# Fitting a minibinder to a helix and strand of a Fis family transcriptional regulator

An exposed strand edge beside a helix poses a mixed chemical problem: backbone groups need hydrogen-bond partners, nonpolar side chains need cover, and the surrounding charges need water or a counter-charge. The target, a Fis family transcriptional regulator, presented such a site.

Target sequence: MARTSGNMAPQRTPTQKGLMAASKRKYAGIERELIRTLTDACETAKSEIVGFQWLTHDVDYERFPQSLSVTWMFDTEANKAKALACADKARMLALTLAAFEEVGISVTRTADHVTFSVEQPARGKRGQGH

Starting minibinder: NGPFEPFLELFVPLPNGDYASLEIQFRLYRDRRGRWRYAYRAVVIVFKNGRIKVLIYRQQDDAEDLVRLFYRIVREVQ

Computed backbone of the complex, before any changes:
């Protein structure tokens, strides 16, 4: 049922007009590509990293790309701590870097653009940095 | 498992050229009991005061929950 109607509905909606109409011309393409590449990174990471839940990113285009920030959200502090203590940290940085490179975004240090967080607040987890 | 495909797009203009938008995508997947199900996910974009915040959500069972979440976000940023 949904499969039958999906052919008509997705093809009838505007493909990229909302982003382009509401964004400045210079950044509309960057926004679209970044959403695509970070979504791919998110899907990959959900299959590989225990406790990882979703991504957010935040950017101020008046200070681009320095202001670009990607947050990797975890379900628990324990799972975040495990991931940061093992190869999963390097994997998340590599996935973020690959997403940036696919868009053509160059950053000096990928780690400066990545934050790790937990949906529910936990005491003391943010005392040392990002 | 196929690629995610567009399902629904919503766009809400805000004052001074700001905006919020929602894109819901869907695909078929096989759950752990071997049944075919629809997976929905949402990308919410808020452009406000020169900043863009993007939230990528996955919701497997109910696209309406994603729409309700979007309108709550819209209310909160106004």
């Amino acid at each position: 049922m949904a499969r039958t109607s999906g052919n008509m509905a997705p093809q009838r909606t505007p493909t990229q007009k909302g982003l382009m109409a509401a964004s400045k011309r210079k950044y509309a393409g960057i926004e679209r590509e970044l959403i695509r590449t970070l979504t791919d990174a998110c899907e990959t990471a959900k299959s590989e990293i225990v406790g990882f839940q979703w991504l957010t990113h935040d950017v101020d285009y008046e200070r681009f790309p320095q202001s670009l920030s990607v947050t990797w959200m975890f379900d628990t502090e324990a799972n975040k701590a495990k991931a940061l203590a093992c190869a999963d940290k390097a994997r998340m940085l590599a996935l973020t870097l690959a997403a940036f490179e696919e868009v053509g975004i160059s950053v000096t240090r990928t780690a400066d653009h990545v934050t790790f967080s937990v949906e529910q607040p936990a005491r003391g987890k943010r005392g040392q940095g990002h | 498992n196929g690629p995610f495909e567009p399902f629904l797009e919503l766009f809400v203009p805000l004052p001074n050229g700001d905006y919020a938008s929602l894109e819901i995508q869907f695909r078929l997947y096989r759950d752990r009991r071997g049944r075919w199900r629809y997976a929905y996910r949402a990308v919410v974009i808020v452009f406000k005061n020169g900043r863009i915040k993007v939230l990528i959500y996955r919701q497997q069972d109910d696209a309406e929950d994603l729409v309700r979440l979007f309108y709550r976000i819209v209310r909160e940023v106004q």

Every structure and outcome here reflects a computed picture of the interface, and none was measured in a laboratory.

At the start, the binder's fourth strand paired with the target's strand edge, its Ile52, Val54 and Ile56 making backbone hydrogen bonds to target Val59, His57 and Leu55, respectively. Binder Arg41 and Val43 lay against the target helix. Each round modified the working design, meaning the best variant up to that point.

## Round 1: p.Tyr19Phe and p.Tyr38Asp

With p.Tyr19Phe and p.Tyr38Asp, the binder was predicted to bind more weakly. Its second-strand Tyr19 had only grazed target Leu19, and its third-strand Tyr38 had no consistent partner. The variant could not be placed reliably, which those contacts do not explain; aspartate, a poor strand former, may have unsettled the fold.

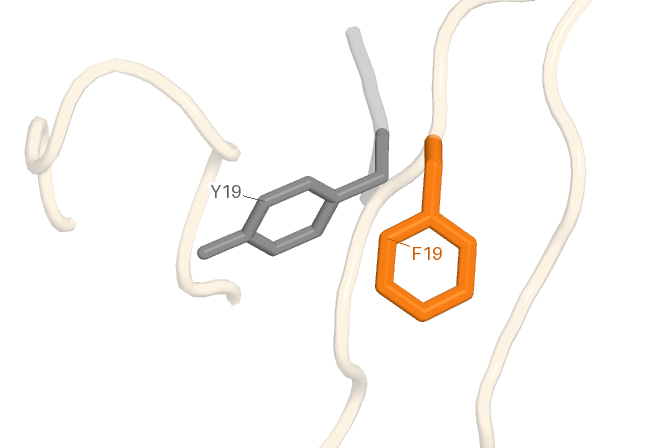
The p.Tyr19Phe site, old binder overlaid on the new pose, with the old side chain gray, the new orange, and no target residue (otherwise blue) near enough to draw. These views use one predicted model apiece and draw its polar contacts as dashes; only those that persist from model to model count as bonds in the text.

## Round 2: p.Ile52Gln and p.Arg58Trp

The pair p.Ile52Gln and p.Arg58Trp underperformed in silico. Binder Ile52 had rested against target Glu31, while the binder's loop residue Arg58 brushed target Glu43 and Lys46. No dependable binding mode emerged. Losing either a strand-favoring hydrophobe or a charge near Glu43 could have been responsible.

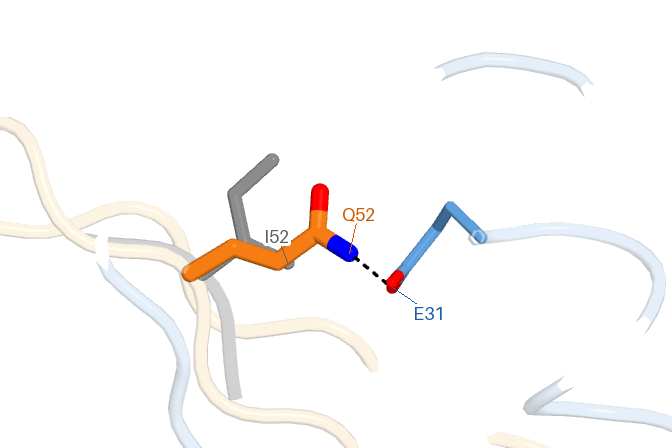
The p.Ile52Gln site with target Glu31, old binder overlaid on the new pose.

## Round 3: p.Pro6Arg and p.Val54Ala

Together, p.Pro6Arg and p.Val54Ala were predicted to be harmless, with no clear gain, and were not kept. Binder position 6, in the first strand, had no stable target contact either way. In a shifted pose, Ala54 gave up valine's packing against target Ile35 and His57 but retained the backbone bond to His57, suggesting that strand pairing could tolerate a smaller side chain.

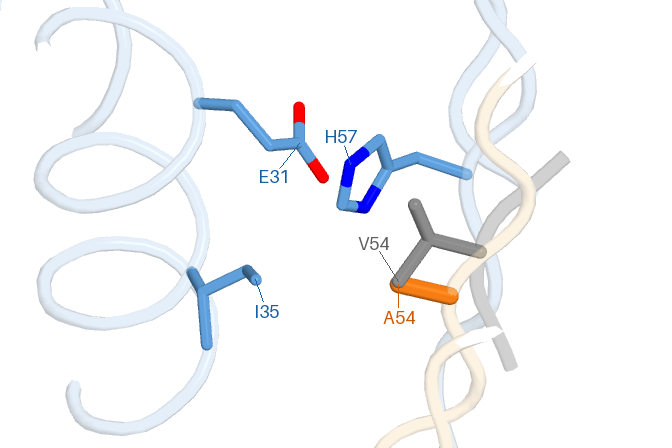
The p.Val54Ala site with target Glu31, Ile35 and His57.

## Round 4: p.Ile52Ser and p.Val54Gln

The modelled interaction got weaker with p.Ile52Ser and p.Val54Gln. The original side chains had covered target Glu31, Ile35 and His57; their replacements left the binder's position uncertain. Both substitutions traded a beta-branched hydrophobe for a polar residue, plausibly costing burial and strand stability.

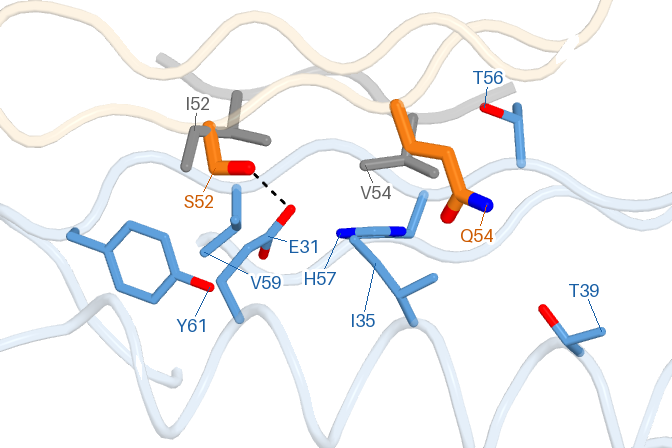
The p.Val54Gln and p.Ile52Ser sites with target residues including Glu31, Ile35, His57 and Val59.

## Round 5: p.Tyr19Gln and p.Leu28Gln

Predicted binding stayed about the same with p.Tyr19Gln and p.Leu28Gln, both in the second strand. The pose moved, and binder Gln19 met target Leu19 and hydrogen-bonded to the backbone of target Gly18, while position 28 remained unengaged. The new bond perhaps only replaced one to water. The starting sequence remained the working design.

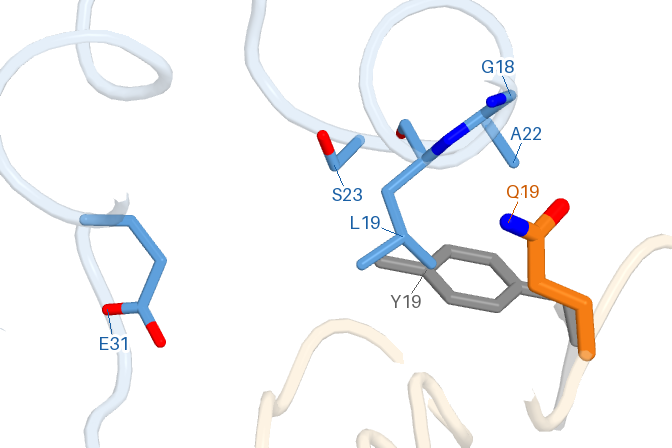
The p.Tyr19Gln site with target residues including Gly18 and Leu19.

## Round 6: p.Leu55Tyr and p.Leu69Arg

Carrying p.Leu55Tyr and p.Leu69Arg, the binder was predicted to bind far more tightly and became the working design. Its Tyr55 lay against target Thr56, as leucine had. On the binder helix, where Leu69 had lacked a regular partner, Arg69 reached target Trp54 and formed a salt bridge with target Glu119.

As the pose shifted, binder Arg51 gained a bridge to target Asp60, binder Lys53 met target Asp58, and binder Arg41 lost its bridge to target Glu43. Recruiting the helix is a plausible explanation, but neither substitution was tested alone.

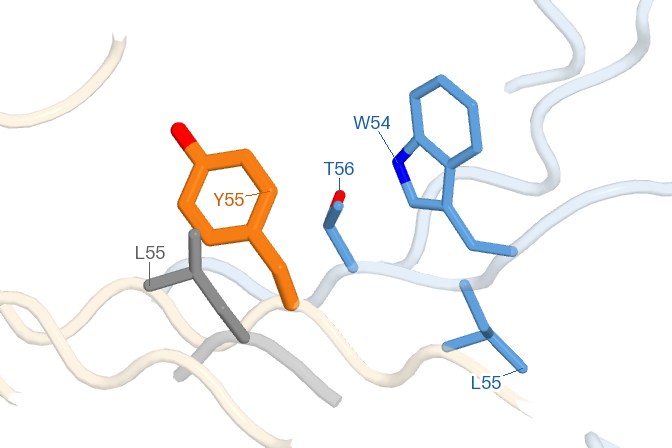
The p.Leu55Tyr site with target Trp54, Leu55 and Thr56.

## Round 7: p.Gly17Ala and p.Arg51Tyr

Combining p.Gly17Ala with p.Arg51Tyr was predicted to be very harmful. Binder Arg51 had bridged target Asp58 and Asp60, an acidic pair that tyrosine cannot neutralize, and the variant found no convincing placement. Binder Gly17 had no lasting target contact, though an added methyl might have strained the second strand.

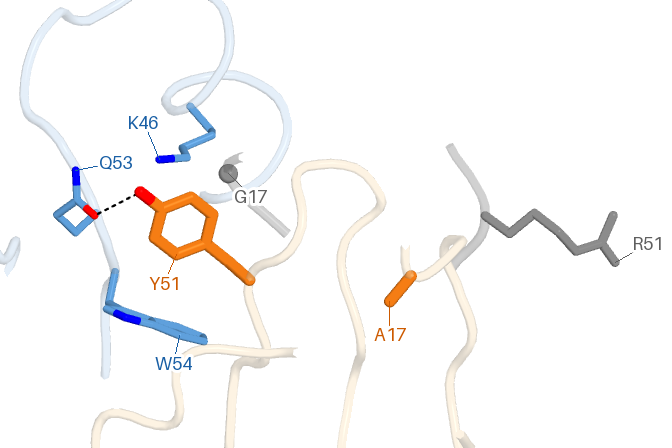
The p.Arg51Tyr and p.Gly17Ala sites with target Lys46, Gln53 and Trp54, old binder overlaid on the new pose.

## Round 8: p.Val43Glu and p.Tyr57Leu

The variant with p.Val43Glu and p.Tyr57Leu underperformed badly in silico. Binder Glu43 still touched target Ile35 and added a hydrogen bond to target Thr39, while Leu57 kept contact with target Trp54. Binder Arg41 regained its salt bridge, but those to target Asp60 and Glu119 disappeared. A carboxylate beside a hydrophobe probably carried a desolvation cost, and leucine may have covered the indole less well.

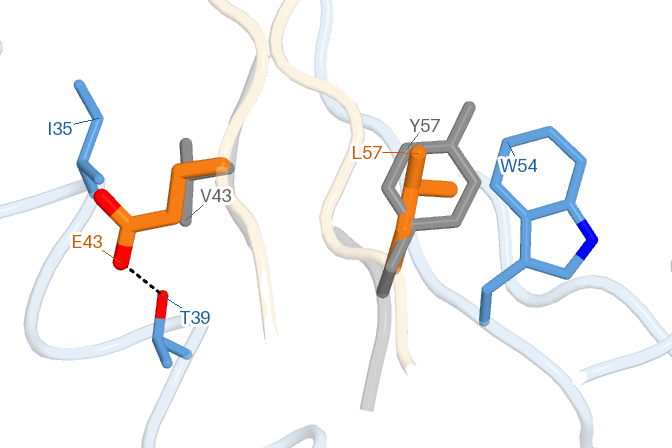
The p.Val43Glu and p.Tyr57Leu sites with target Ile35, Thr39 and Trp54, old binder overlaid on the new pose.

## Round 9: p.Ile56Arg

On its own, p.Ile56Arg weakened the modelled interaction. Isoleucine had nestled against target Leu38, Thr39 and Cys42. Arginine kept the strand pairing and added hydrogen bonds to target Thr39, His57 and the Ile35 backbone, but lost Cys42; the pose shifted, and binder Arg69 left target Trp54. The extra bonds apparently could not pay for putting a charge in a largely nonpolar patch.

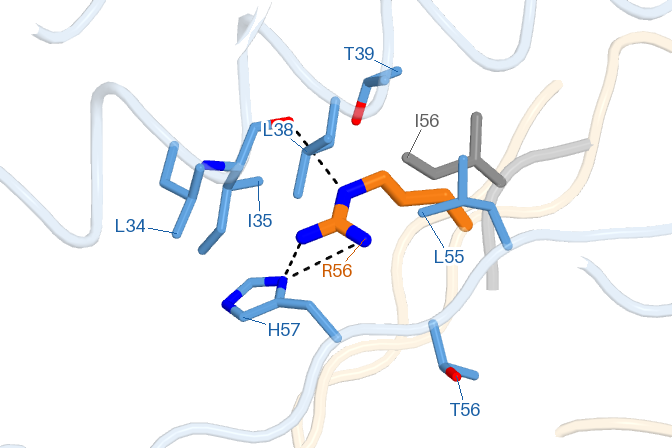
The p.Ile56Arg site with target residues including Ile35, Leu38, Thr39 and His57.

## Round 10: p.Tyr55Gln and p.Ile56Phe

Much weaker binding was predicted for p.Tyr55Gln with p.Ile56Phe. Binder Tyr55 had covered target Thr56 while Ile56 faced the target helix, and afterwards no trustworthy pose remained. Glutamine may have offered too little surface, or phenylalanine too much bulk.

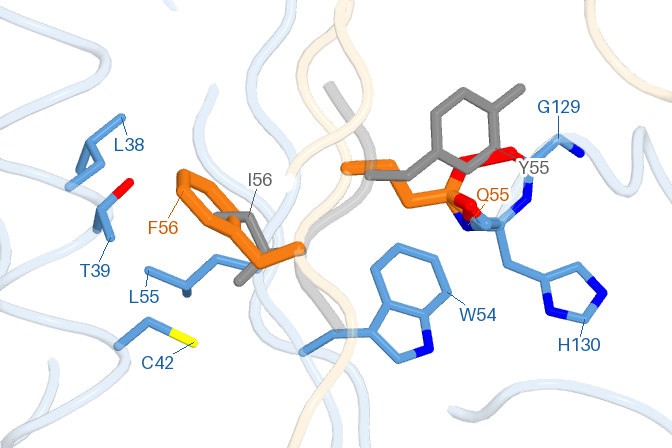
The p.Ile56Phe and p.Tyr55Gln sites with target residues including Leu38, Thr39 and Cys42, old binder overlaid on the new pose.

## Round 11: p.Val54Ile

The substitution p.Val54Ile was predicted to be severely harmful. Valine had fitted against target Ile35 and His57, and one extra methylene left the complex poorly defined. Since alanine had been tolerated, albeit in the starting background with another substitution, the likely problem was limited room.

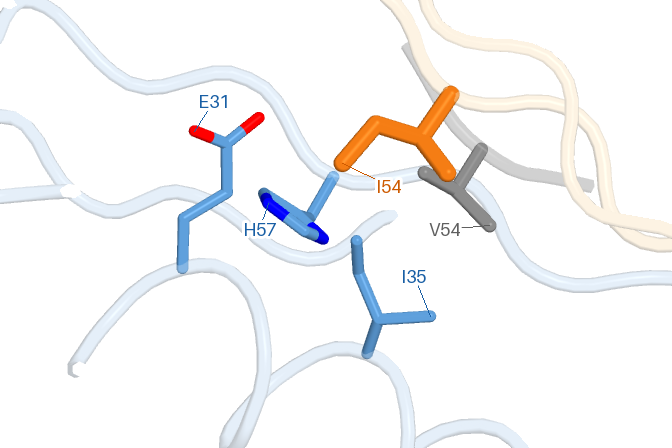
The p.Val54Ile site with target Glu31, Ile35 and His57.

## Round 12: p.Val54Leu

With p.Val54Leu, the modelled interaction got far weaker. Valine's fit against target Ile35 and His57 again gave way to an uncertain placement. Leucine has isoleucine's size but different branching, which pointed to volume as the difficulty: a larger group may hold the pairing backbones apart.

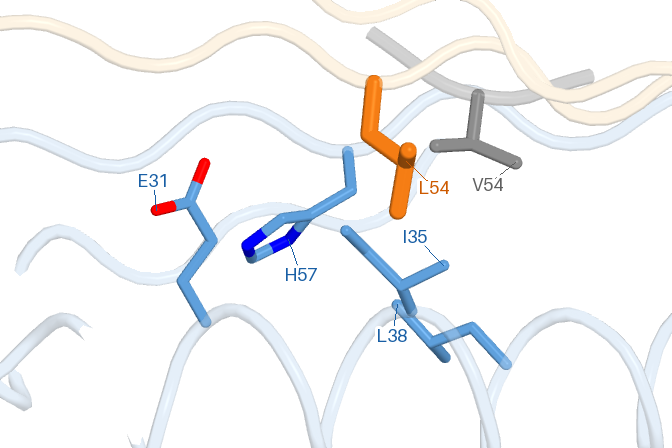
The p.Val54Leu site with target Glu31, Ile35, Leu38 and His57.

## Round 13: p.Ile56Phe and p.Arg69Tyr

In silico, p.Ile56Phe with p.Arg69Tyr underperformed by a wide margin. In a shifted pose, binder Phe56 kept its backbone bond and touched target Thr39 and Cys42, but lost Leu38. Binder Tyr69 held neither target Trp54 nor Glu119, though Arg41 recovered its bridge to target Glu43. Either substitution could have driven the decline.

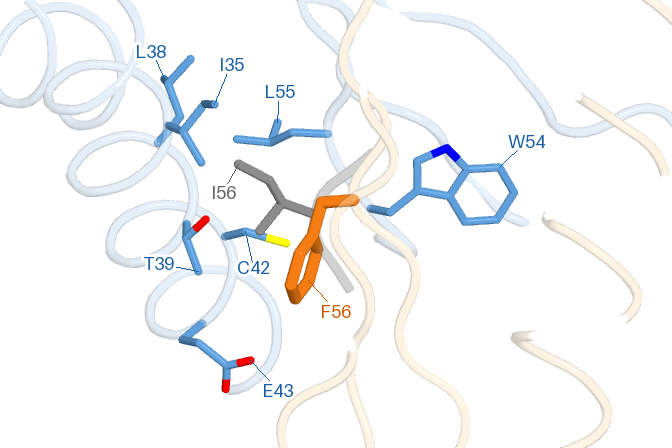
The p.Ile56Phe site with target residues including Leu38, Thr39 and Cys42.

## Round 14: p.Arg51Asp and p.Ile52Lys

After p.Arg51Asp and p.Ile52Lys, the binder was predicted to bind much more weakly. Its Arg51 had paired with target Asp58 and Asp60, and its Ile52 had leaned on target Glu31 and Tyr61. No reliable arrangement replaced these contacts. Repulsion among aspartates seemed likely, possibly compounded by lost nonpolar packing.

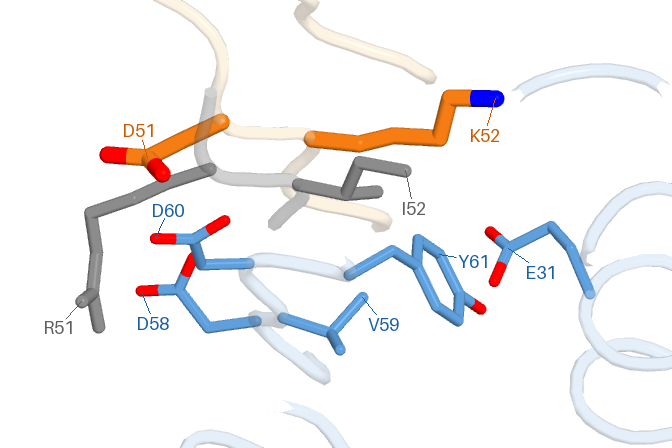
The p.Ile52Lys and p.Arg51Asp sites with target Glu31, Asp58, Val59, Asp60 and Tyr61.

## Round 15: p.Ile52Phe and p.Tyr57Leu

The substitutions p.Ile52Phe and p.Tyr57Leu were jointly predicted to be harmful. Binder Phe52 retained target Val59 and Tyr61 but lost Glu31, and Leu57 slipped off target Trp54. The altered pose took binder Arg58 from a salt bridge with target Glu43 to the vicinity of positively charged target Lys46. Both ends of the strand thus seemed less well seated.

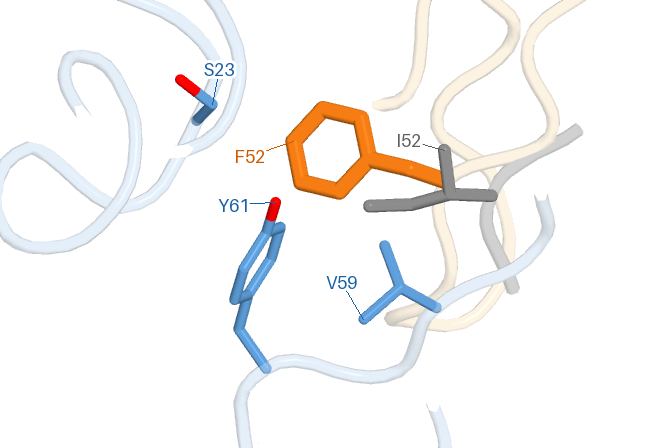
The p.Ile52Phe site with target Ser23, Val59 and Tyr61, old binder overlaid on the new pose.

## Round 16: p.Arg69Trp

The p.Arg69Trp variant greatly outperformed the working design in silico and replaced it. Tryptophan kept the contact with target Trp54 while surrendering the bridge to target Glu119. Elsewhere, binder Arg27 replaced Arg58 in bridging target Glu43, Arg41 settled against target Thr39, and Tyr57 hydrogen-bonded to target Gln53. Packing between broad indole rings, with these adjustments, probably outweighed the lost ion pair.

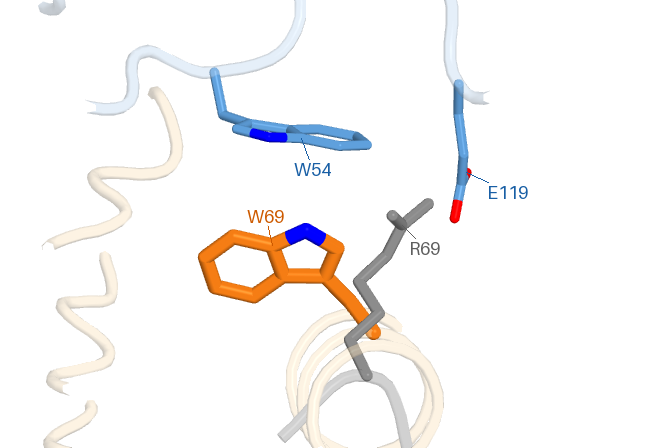
The p.Arg69Trp site with target Trp54 and Glu119.

## The design with p.Leu55Tyr and p.Leu69Trp

The best design overall carried p.Leu55Tyr and p.Leu69Trp. It was predicted to bind far more tightly than the start, with a confidently modelled interface.

Final sequence: NGPFEPFLELFVPLPNGDYASLEIQFRLYRDRRGRWRYAYRAVVIVFKNGRIKVYIYRQQDDAEDLVRWFYRIVREVQ

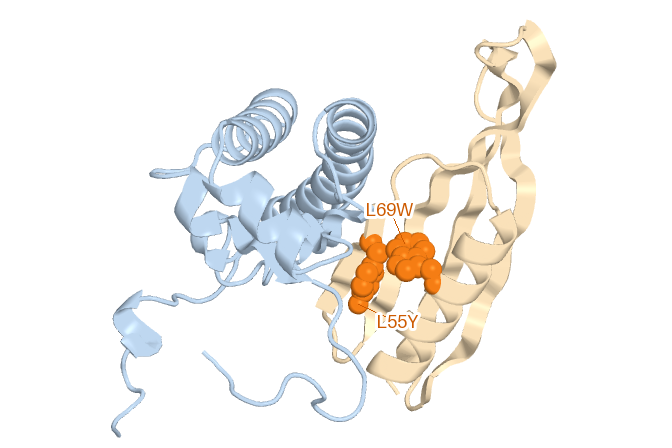
The final complex, target pale blue and binder pale orange, with the side chains from p.Leu55Tyr and p.Leu69Trp as orange spheres.

## What this target wants from a binder

The predictions favored a fourth strand paired with the target's backbone, with compact hydrophobes facing the target helix: nothing larger than valine at binder position 54, isoleucine at 56, and Val43 alongside. Elsewhere they favored aromatic surface, with Tyr55 against target Thr56, and Tyr57 and Trp69 against target Trp54. Of these aromatics, only Trp69 had its benefit isolated, and tyrosine there did not make the same contact. At the rim, the best model placed binder Arg51, Arg27 and Arg72 by target Asp60, Glu43 and Glu119, respectively.

The clearest things to avoid were extra bulk at binder position 54 and arginine at 56. Paired substitutions also argued, less directly, against phenylalanine at 56, acids at 43 or 51, and replacing Ile52 or Tyr57. Overall, the predictions favored well-fitted nonpolar packing over simply adding hydrogen bonds or salt bridges.